Target, a CoA pyrophosphatase from Gammaproteobacteria: MKRQHIIQSLEPLTGISDWTHNERDDGLTNAAVLIPLVKRNEWHILLTKRTDHLHHHPGQVSFPGGRADAIDVSPLNTALRETTEEIGIDKHLIELVGVIEPYLTVTDFCVVPIVGFVDSNFELKIDEFEVAEVFEVPLSTVLNMAEYKRKEIFWKGKNRLYWELMYNGYQIWGATAAMLYAFAERLTNMKN

Starting binder, a nanobody: EVQLVESGGGLVQPGGSLRLSCAASGFVSGIDKQAWYRQAPGKGRELVAGIGNLGSTKYADSVKGRFTISRDNAKNTLYLQMNSLRPEDTAVYYCAAREDDYWMGVHNRHWGQGTLVTVSS

Here is the predicted structure of the unmutated complex.
Amino acid sequence: MKRQHIIQSLEPLTGISDWTHNERDDGLTNAAVLIPLVKRNEWHILLTKRTDHLHHHPGQVSFPGGRADAIDVSPLNTALRETTEEIGIDKHLIELVGVIEPYLTVTDFCVVPIVGFVDSNFELKIDEFEVAEVFEVPLSTVLNMAEYKRKEIFWKGKNRLYWELMYNGYQIWGATAAMLYAFAERLTNMKN
Amino acid sequence: EVQLVESGGGLVQPGGSLRLSCAASGFVSGIDKQAWYRQAPGKGRELVAGIGNLGSTKYADSVKGRFTISRDNAKNTLYLQMNSLRPEDTAVYYCAAREDDYWMGVHNRHWGQGTLVTVSS
């Protein structure tokens, strides 16, 4: 898939408001993530696996990014700051090119997914306190809509449907899989 | 709702010492890891020291042997003892706490407002 096709499938960054102009009155927490594309033989997406949690939960697969912090001016700043802090990629190696629709998590986050191209010569400096590992998923796998399985979980008093994408023993599910699915729909359907 | 408040920053001469404190309040029972990060002018926030729920510690190479992280669970307070301070330790120091975010799908770290440490003669 050509670089220009990816860009044309996205909403422009110029429409993104600063966090201070996007104060929430709906009880949601502001967050942003980077959808980081790296050119190999084909495009790949960088993902993280978080370190294990207090309750012995295996670390979940997620995009670089997270909760907005007071020092962040905009969702772009949150996505870049978290990427540099978590996996050590310098922000000058990241070209932000667009955004897709915000994703509302069942945990009351509003996540702004920002798409960027990462220079293929990046070096990782992983914050091993937060991130257990970094891996790549070929874009061809992300675009294979038949590989997404619809699952159901009972959580907070409701049956909730979620997507799951299995890759190389990694379980990509929930919000991360949903954002990958939304990104894949844009790239394959050319959303208007 | 987790709230973190740092204190103890200031101006100190090279070779001096400071002790930073981070008081945690609100919904603290869900915190599984705590850490100190720092941000020098024009740079990103970097890990200085972290402490896990079982007391295991991690230090950046640049501070090993000089800095000690500790926690007082009765006071919900995180500490950073900084000895043998150098001009390159000049930064805003941030307290961070991570909740168990297995179900969230995003990294859920809470940050304090920061406390400035200046090492200069």

The site combined charged and aromatic surfaces. The binder's CDR3 reached an acidic cluster on the target (E82, E85, E86, D127 and E130), the basic R50 and R67, and a nonpolar patch formed by F109, V111, I153, W155 and W173. CDR1, CDR2 and part of the framework met the target loops carrying H53, L54 and F129.

All complexes described here were modeled, and the outcomes are predictions drawn from them rather than measurements. Residues are numbered sequentially along each chain, not by an antibody scheme. Each mutant was made from, and compared with, the best design up to that point, called the incumbent.

## Mutant 1: I31L/N108E

The I31L/N108E mutant was predicted to bind worse than the starting design. In CDR3, N108 had hydrogen-bonded to target R67 and rested against target F109, whereas I31 in CDR1 only grazed target L54. A glutamate could in principle pair with the arginine, but its charge may have been unwelcome beside the phenyl ring. The mutant could not be placed reliably, so this remained conjecture.

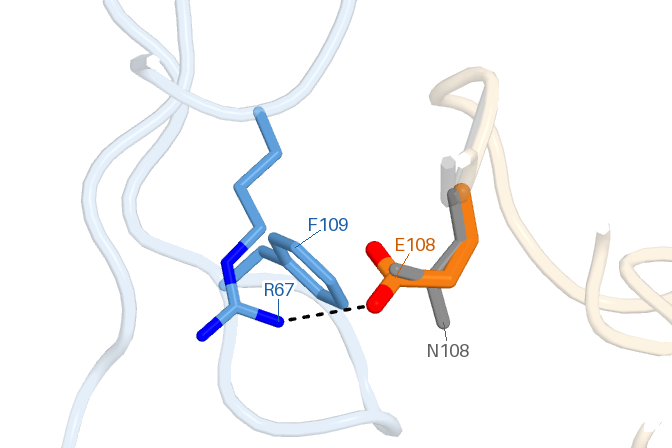
N108E beside target R67 and F109, with the old side chain in gray, the new one in orange and target residues in blue. In every panel, a dashed line is a polar contact in that particular model; only those that persist from model to model count as bonds in the text.

## Mutant 2: I31L/R109G

I31L/R109G came out far behind in the prediction. R109 in CDR3 had formed salt bridges with target E82, E85 and D127, and glycine offered nothing in their place. No dependable binding geometry emerged, but removing a cation from this acidic cluster seemed a likelier cause than reshaping the peripheral I31.

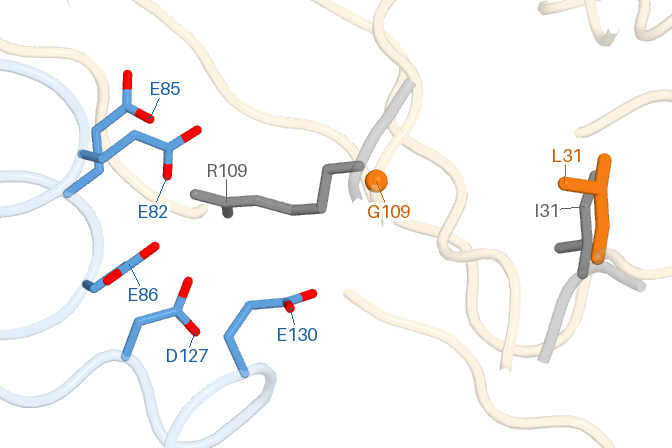
R109G and I31L, overlaid on the incumbent's pose, with target E82, E85, E86, D127 and E130.

## Mutant 3: R98L/R109G

Replacing two CDR3 arginines, in R98L/R109G, was predicted to be severely damaging. R98 had hydrogen-bonded to target T51 and the backbone of target D52, and had paired with target E130. A leucine side chain can do none of this. The mutant's position on the target was uncertain, plausibly because two positive charges had been withdrawn from an acidic surface.

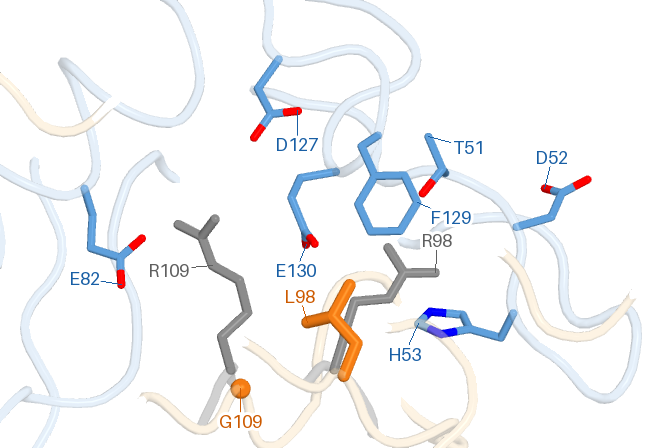
R98L and R109G, overlaid on the incumbent's pose, among target residues including T51, D52, E82, D127 and E130.

## Mutant 4: N53I

The single CDR2 mutation N53I was predicted to be tolerated, with no clear gain. Isoleucine lay against target L54 as asparagine had, while elsewhere the backbone of binder V106 lost a hydrogen bond to target R50. A more hydrophobic partner for the leucine apparently brought no net benefit, and the starting design remained the incumbent.

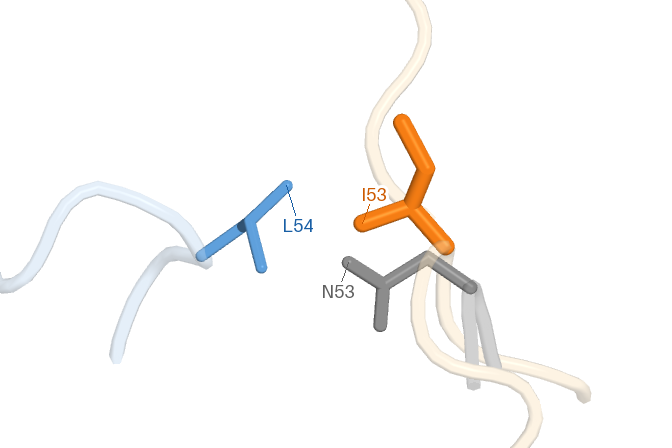
N53I next to target L54.

## Mutant 5: G105Y/R109K

G105Y/R109K was predicted to bind much more weakly. The backbone of G105 in CDR3 had hydrogen-bonded to target Q60, and a tyrosine may have been too bulky for so close an approach. Lysine preserved the charge of R109 but lacked the broad guanidinium group that can engage several carboxylates together. Without a trustworthy model of the complex, either mutation could have been responsible.

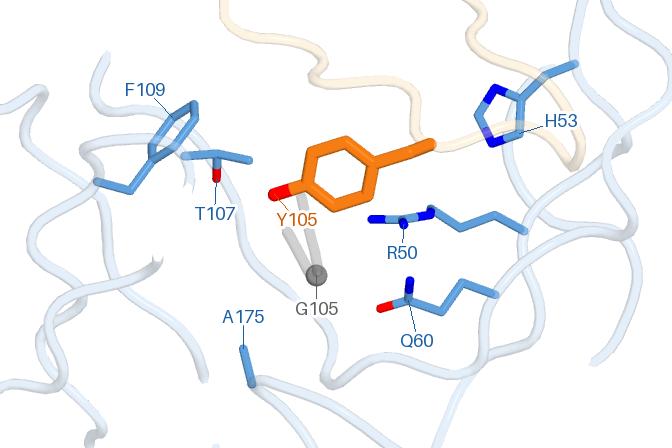
G105Y, overlaid on the incumbent's pose, among target residues including R50, Q60, T107 and F109.

## Mutant 6: D32S/R109Y

By the score, D32S/R109Y was inferior to the incumbent. D32 in CDR1 had hydrogen-bonded to target H53 and touched target L54. Serine is shorter and uncharged, and tyrosine cannot reproduce the salt bridges of R109. The new contacts could not be established, though the result again fitted a preference for arginine at the acidic cluster.

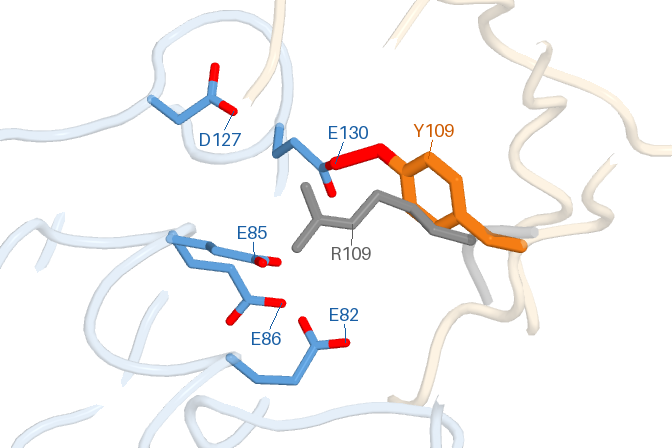
R109Y with target E82, E85, E86, D127 and E130.

## Mutant 7: G50D/D100S

The G50D/D100S mutant was predicted to bind far worse. G50 in CDR2 had sat at the edge of target F129, and D100 in CDR3 had lain against target H53 and H55. Aspartate at position 50 may have forced bulk and charge toward the aromatic ring, while serine may have loosened the histidine contacts. No convincing pose was available to separate these explanations.

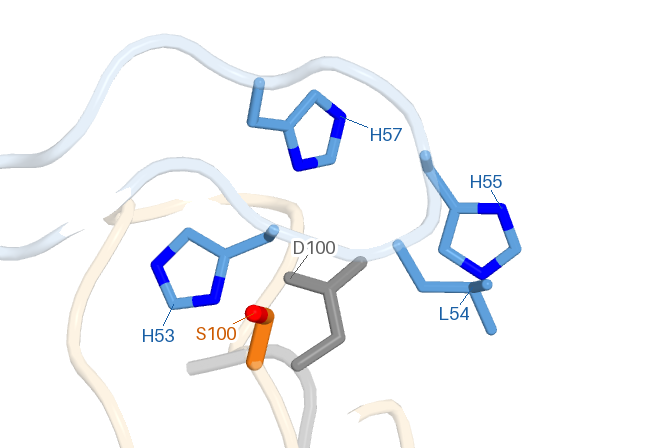
D100S, overlaid on the incumbent's pose, with target H53, L54, H55 and H57.

## Mutant 8: E99L

E99L, in CDR3, was predicted to bind better and became the incumbent. The glutamate had only brushed target H53, and the leucine found no lasting partner, so direct contacts did not explain the gain. Elsewhere, binder R109 gained a salt bridge to target E130, binder V106 exchanged contact with target V111 for G66, and binder R98 lost its hydrogen bond to target T51. Removing a negative charge near an acidic site may have helped, as may a resettling of the loop.

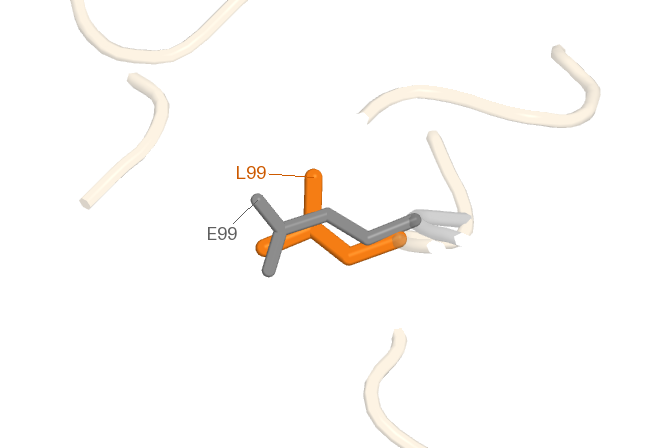
E99L, with no target residue close enough to be drawn.

## Mutant 9: G52Y/H110Q

G52Y/H110Q came out ahead in the prediction, and both mutations were carried forward. Where G52 in CDR2 had scarcely reached target F129, tyrosine packed against both that ring and target H53. Q110 in CDR3 kept the histidine's contact with target R67 and added a hydrogen bond to it. Binder K33 also gained a salt bridge to target E130. Filling the space beside two aromatic rings was a plausible benefit, although the mutations were not tested apart.

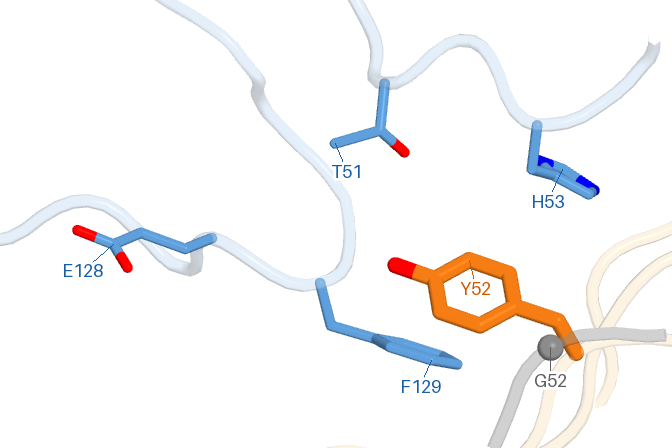
G52Y with target T51, H53, E128 and F129.

## Mutant 10: I51F/V106T

I51F/V106T was far inferior by the score. Position 51 in CDR2 remained marginal to target F129 with either side chain. Binder V106 had packed against target G66 and V111, whereas threonine lay against target V33, G65 and G66 and hydrogen-bonded to the backbone of F63, G65 and G66. Its neighbors shifted too: M104 left target T107, and G105 traded its bond to target Q60 for one to F63. The new hydrogen bonds may not have repaid the cost of burying a hydroxyl, or the larger F51 may have strained the binder itself.

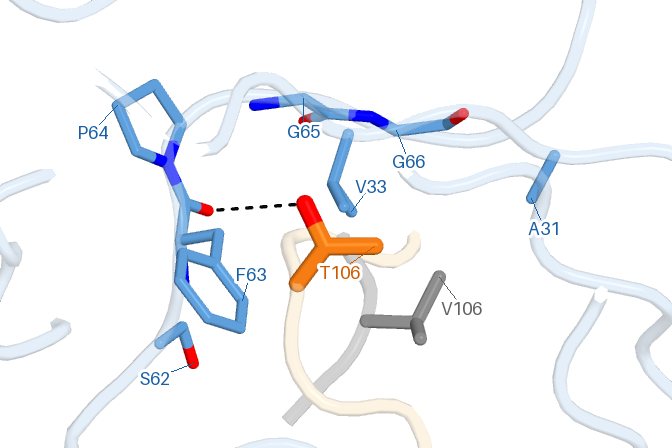
V106T among target residues including V33, F63, G65 and G66.

## Mutant 11: L54D/M104A

The L54D/M104A mutant was predicted to bind more tightly and replaced the incumbent. Binder L54 in CDR2 had made no persistent contact, and aspartate only skimmed target H53. In CDR3, alanine kept the methionine's contact with target F109 but gave up target T107, while binder V106 regained contact with F109. The smaller side chain may have let the loop seat more comfortably, but the contacts gave no firm explanation.

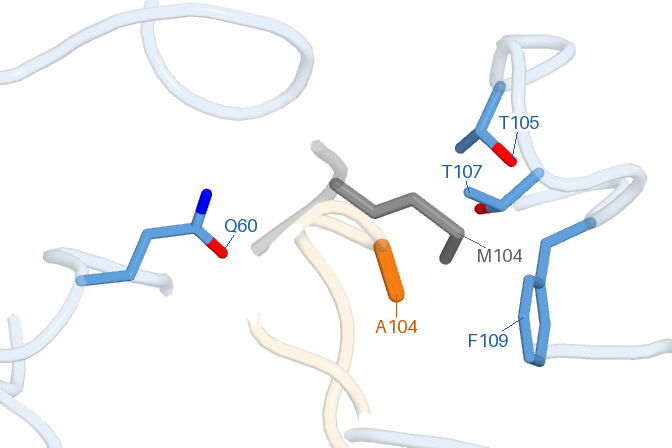
M104A with target Q60, T105, T107 and F109.

## Mutant 12: K33G/Y102E

K33G/Y102E was predicted to be advantageous, and the pair was retained. K33 in CDR1 had hydrogen-bonded to target T51 and the backbone of target F129, besides pairing with target E130. Glycine surrendered these interactions, but binder Y52 took over both hydrogen bonds, suggesting that the lysine's departure made room for the tyrosine. In CDR3, E102 preserved the contact with target H57 and the backbone hydrogen bond to target Q60. The gain could not be assigned to either mutation alone.

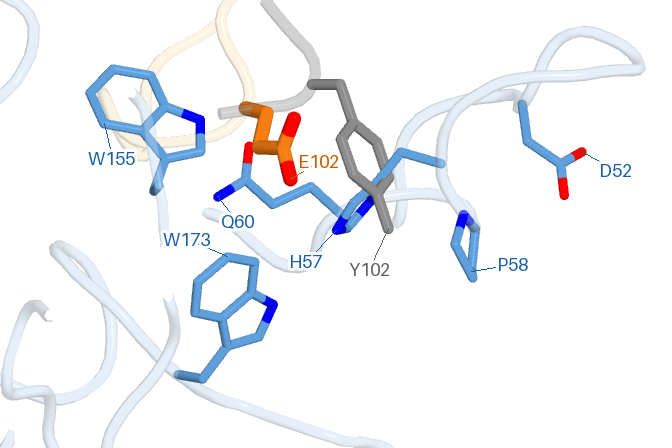
Y102E among target residues including H57, Q60, W155 and W173.

## Mutant 13: G50M/D101I

The prediction put G50M/D101I far behind the incumbent. Methionine reached target E128 and F129, but binder Y52 lost its hydrogen bond to target T51 and binder K58 lost contact with E128, which suggested crowding. D101 in CDR3, by then hydrogen-bonded to target T107, gave way to a nonpolar side chain lying against the polar target residues R50 and Q60. Either change could have been costly, though this mutant and G50D/D100S were both consistent with little spare room at position 50.

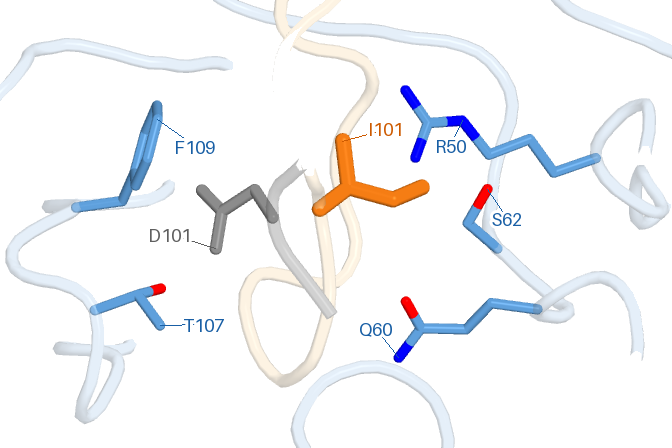
D101I with target R50, Q60, S62, T107 and F109.

## Mutant 14: E102G/Q110H

E102G/Q110H was predicted to bind more weakly and was not kept. Glycine lost the contact with target H57 and the backbone hydrogen bond to target Q60, and the adjacent W103 lost touch with target T107. The restored histidine lay against target R67, as glutamine had in the incumbent. A looser CDR3 around position 102 seemed the likelier cause, although the reversion may have contributed.

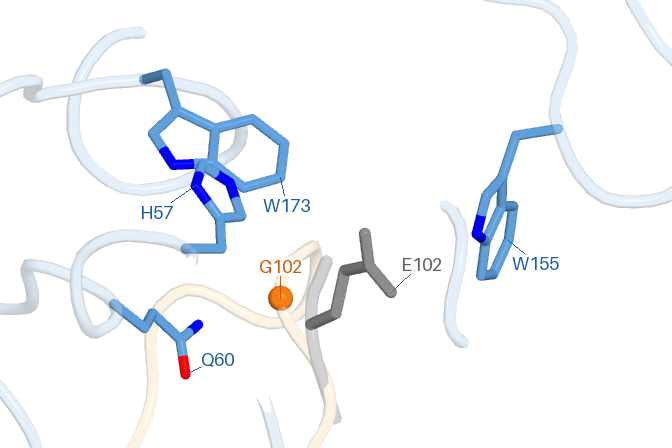
E102G with target H57, Q60, W155 and W173.

## Mutant 15: Y52W/D101N

Y52W/D101N came out about level in the prediction, leaving the incumbent in place. Tryptophan packed against target H53 and F129 but lacked the tyrosine's hydrogen bonds, and N101 contacted target R50 instead of T107. New interactions elsewhere may have compensated: binder D54 hydrogen-bonded to target H53, binder K58 paired with target E128, and binder E102 touched target W155.

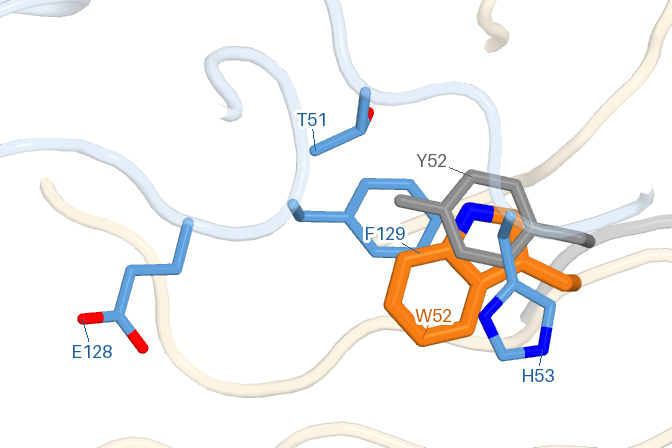
Y52W with target T51, H53, E128 and F129.

## The resulting design and the target's preferences

The best design overall was mutant 12, which carried K33G/G52Y/L54D/E99L/Y102E/M104A/H110Q. It was predicted to bind far better than the start, with a confidently modeled interface.

Its sequence: EVQLVESGGGLVQPGGSLRLSCAASGFVSGIDGQAWYRQAPGKGRELVAGIYNDGSTKYADSVKGRFTISRDNAKNTLYLQMNSLRPEDTAVYYCAARLDDEWAGVHNRQWGQGTLVTVSS

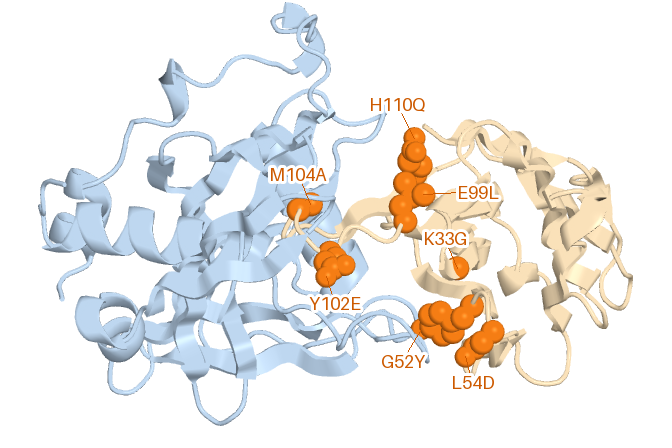
The whole final complex, with the target in pale blue, the binder in pale orange and side chains that differ from the start as orange spheres.

The predictions favored a binder that met the target's acidic cluster with arginines. In the final complex, binder R109 paired with target E82, E86 and D127, and binder R98 with target E130. Binder H107 added hydrogen bonds to the same cluster, and binder N108 bonded to target R67. On the nonpolar side, binder W103 lay against target I153, W155, Y162 and W173, while binder A104 and V106 covered target F109. The framework contributed as well, with Y37 bonded to target D127 and R45 paired with target D69 and E85. The roles of W103, H107 and the framework rested on modeled contacts alone, since none was mutated.

Around this core, the favored binder had an aromatic side chain at position 52 against target F129, glycines at 33, 50 and 105, leucine rather than glutamate at 99, and a side chain at 102 able to reach target H57. The predictions argued against replacing the two CDR3 arginines, enlarging G50 or G105, introducing a hydroxyl at 106 or a negative charge at 108, and making 101 hydrophobic, although each of these cautions came from paired mutations. Added contacts did not reliably improve predicted binding, and some of the favored mutants had smaller side chains than the designs they displaced.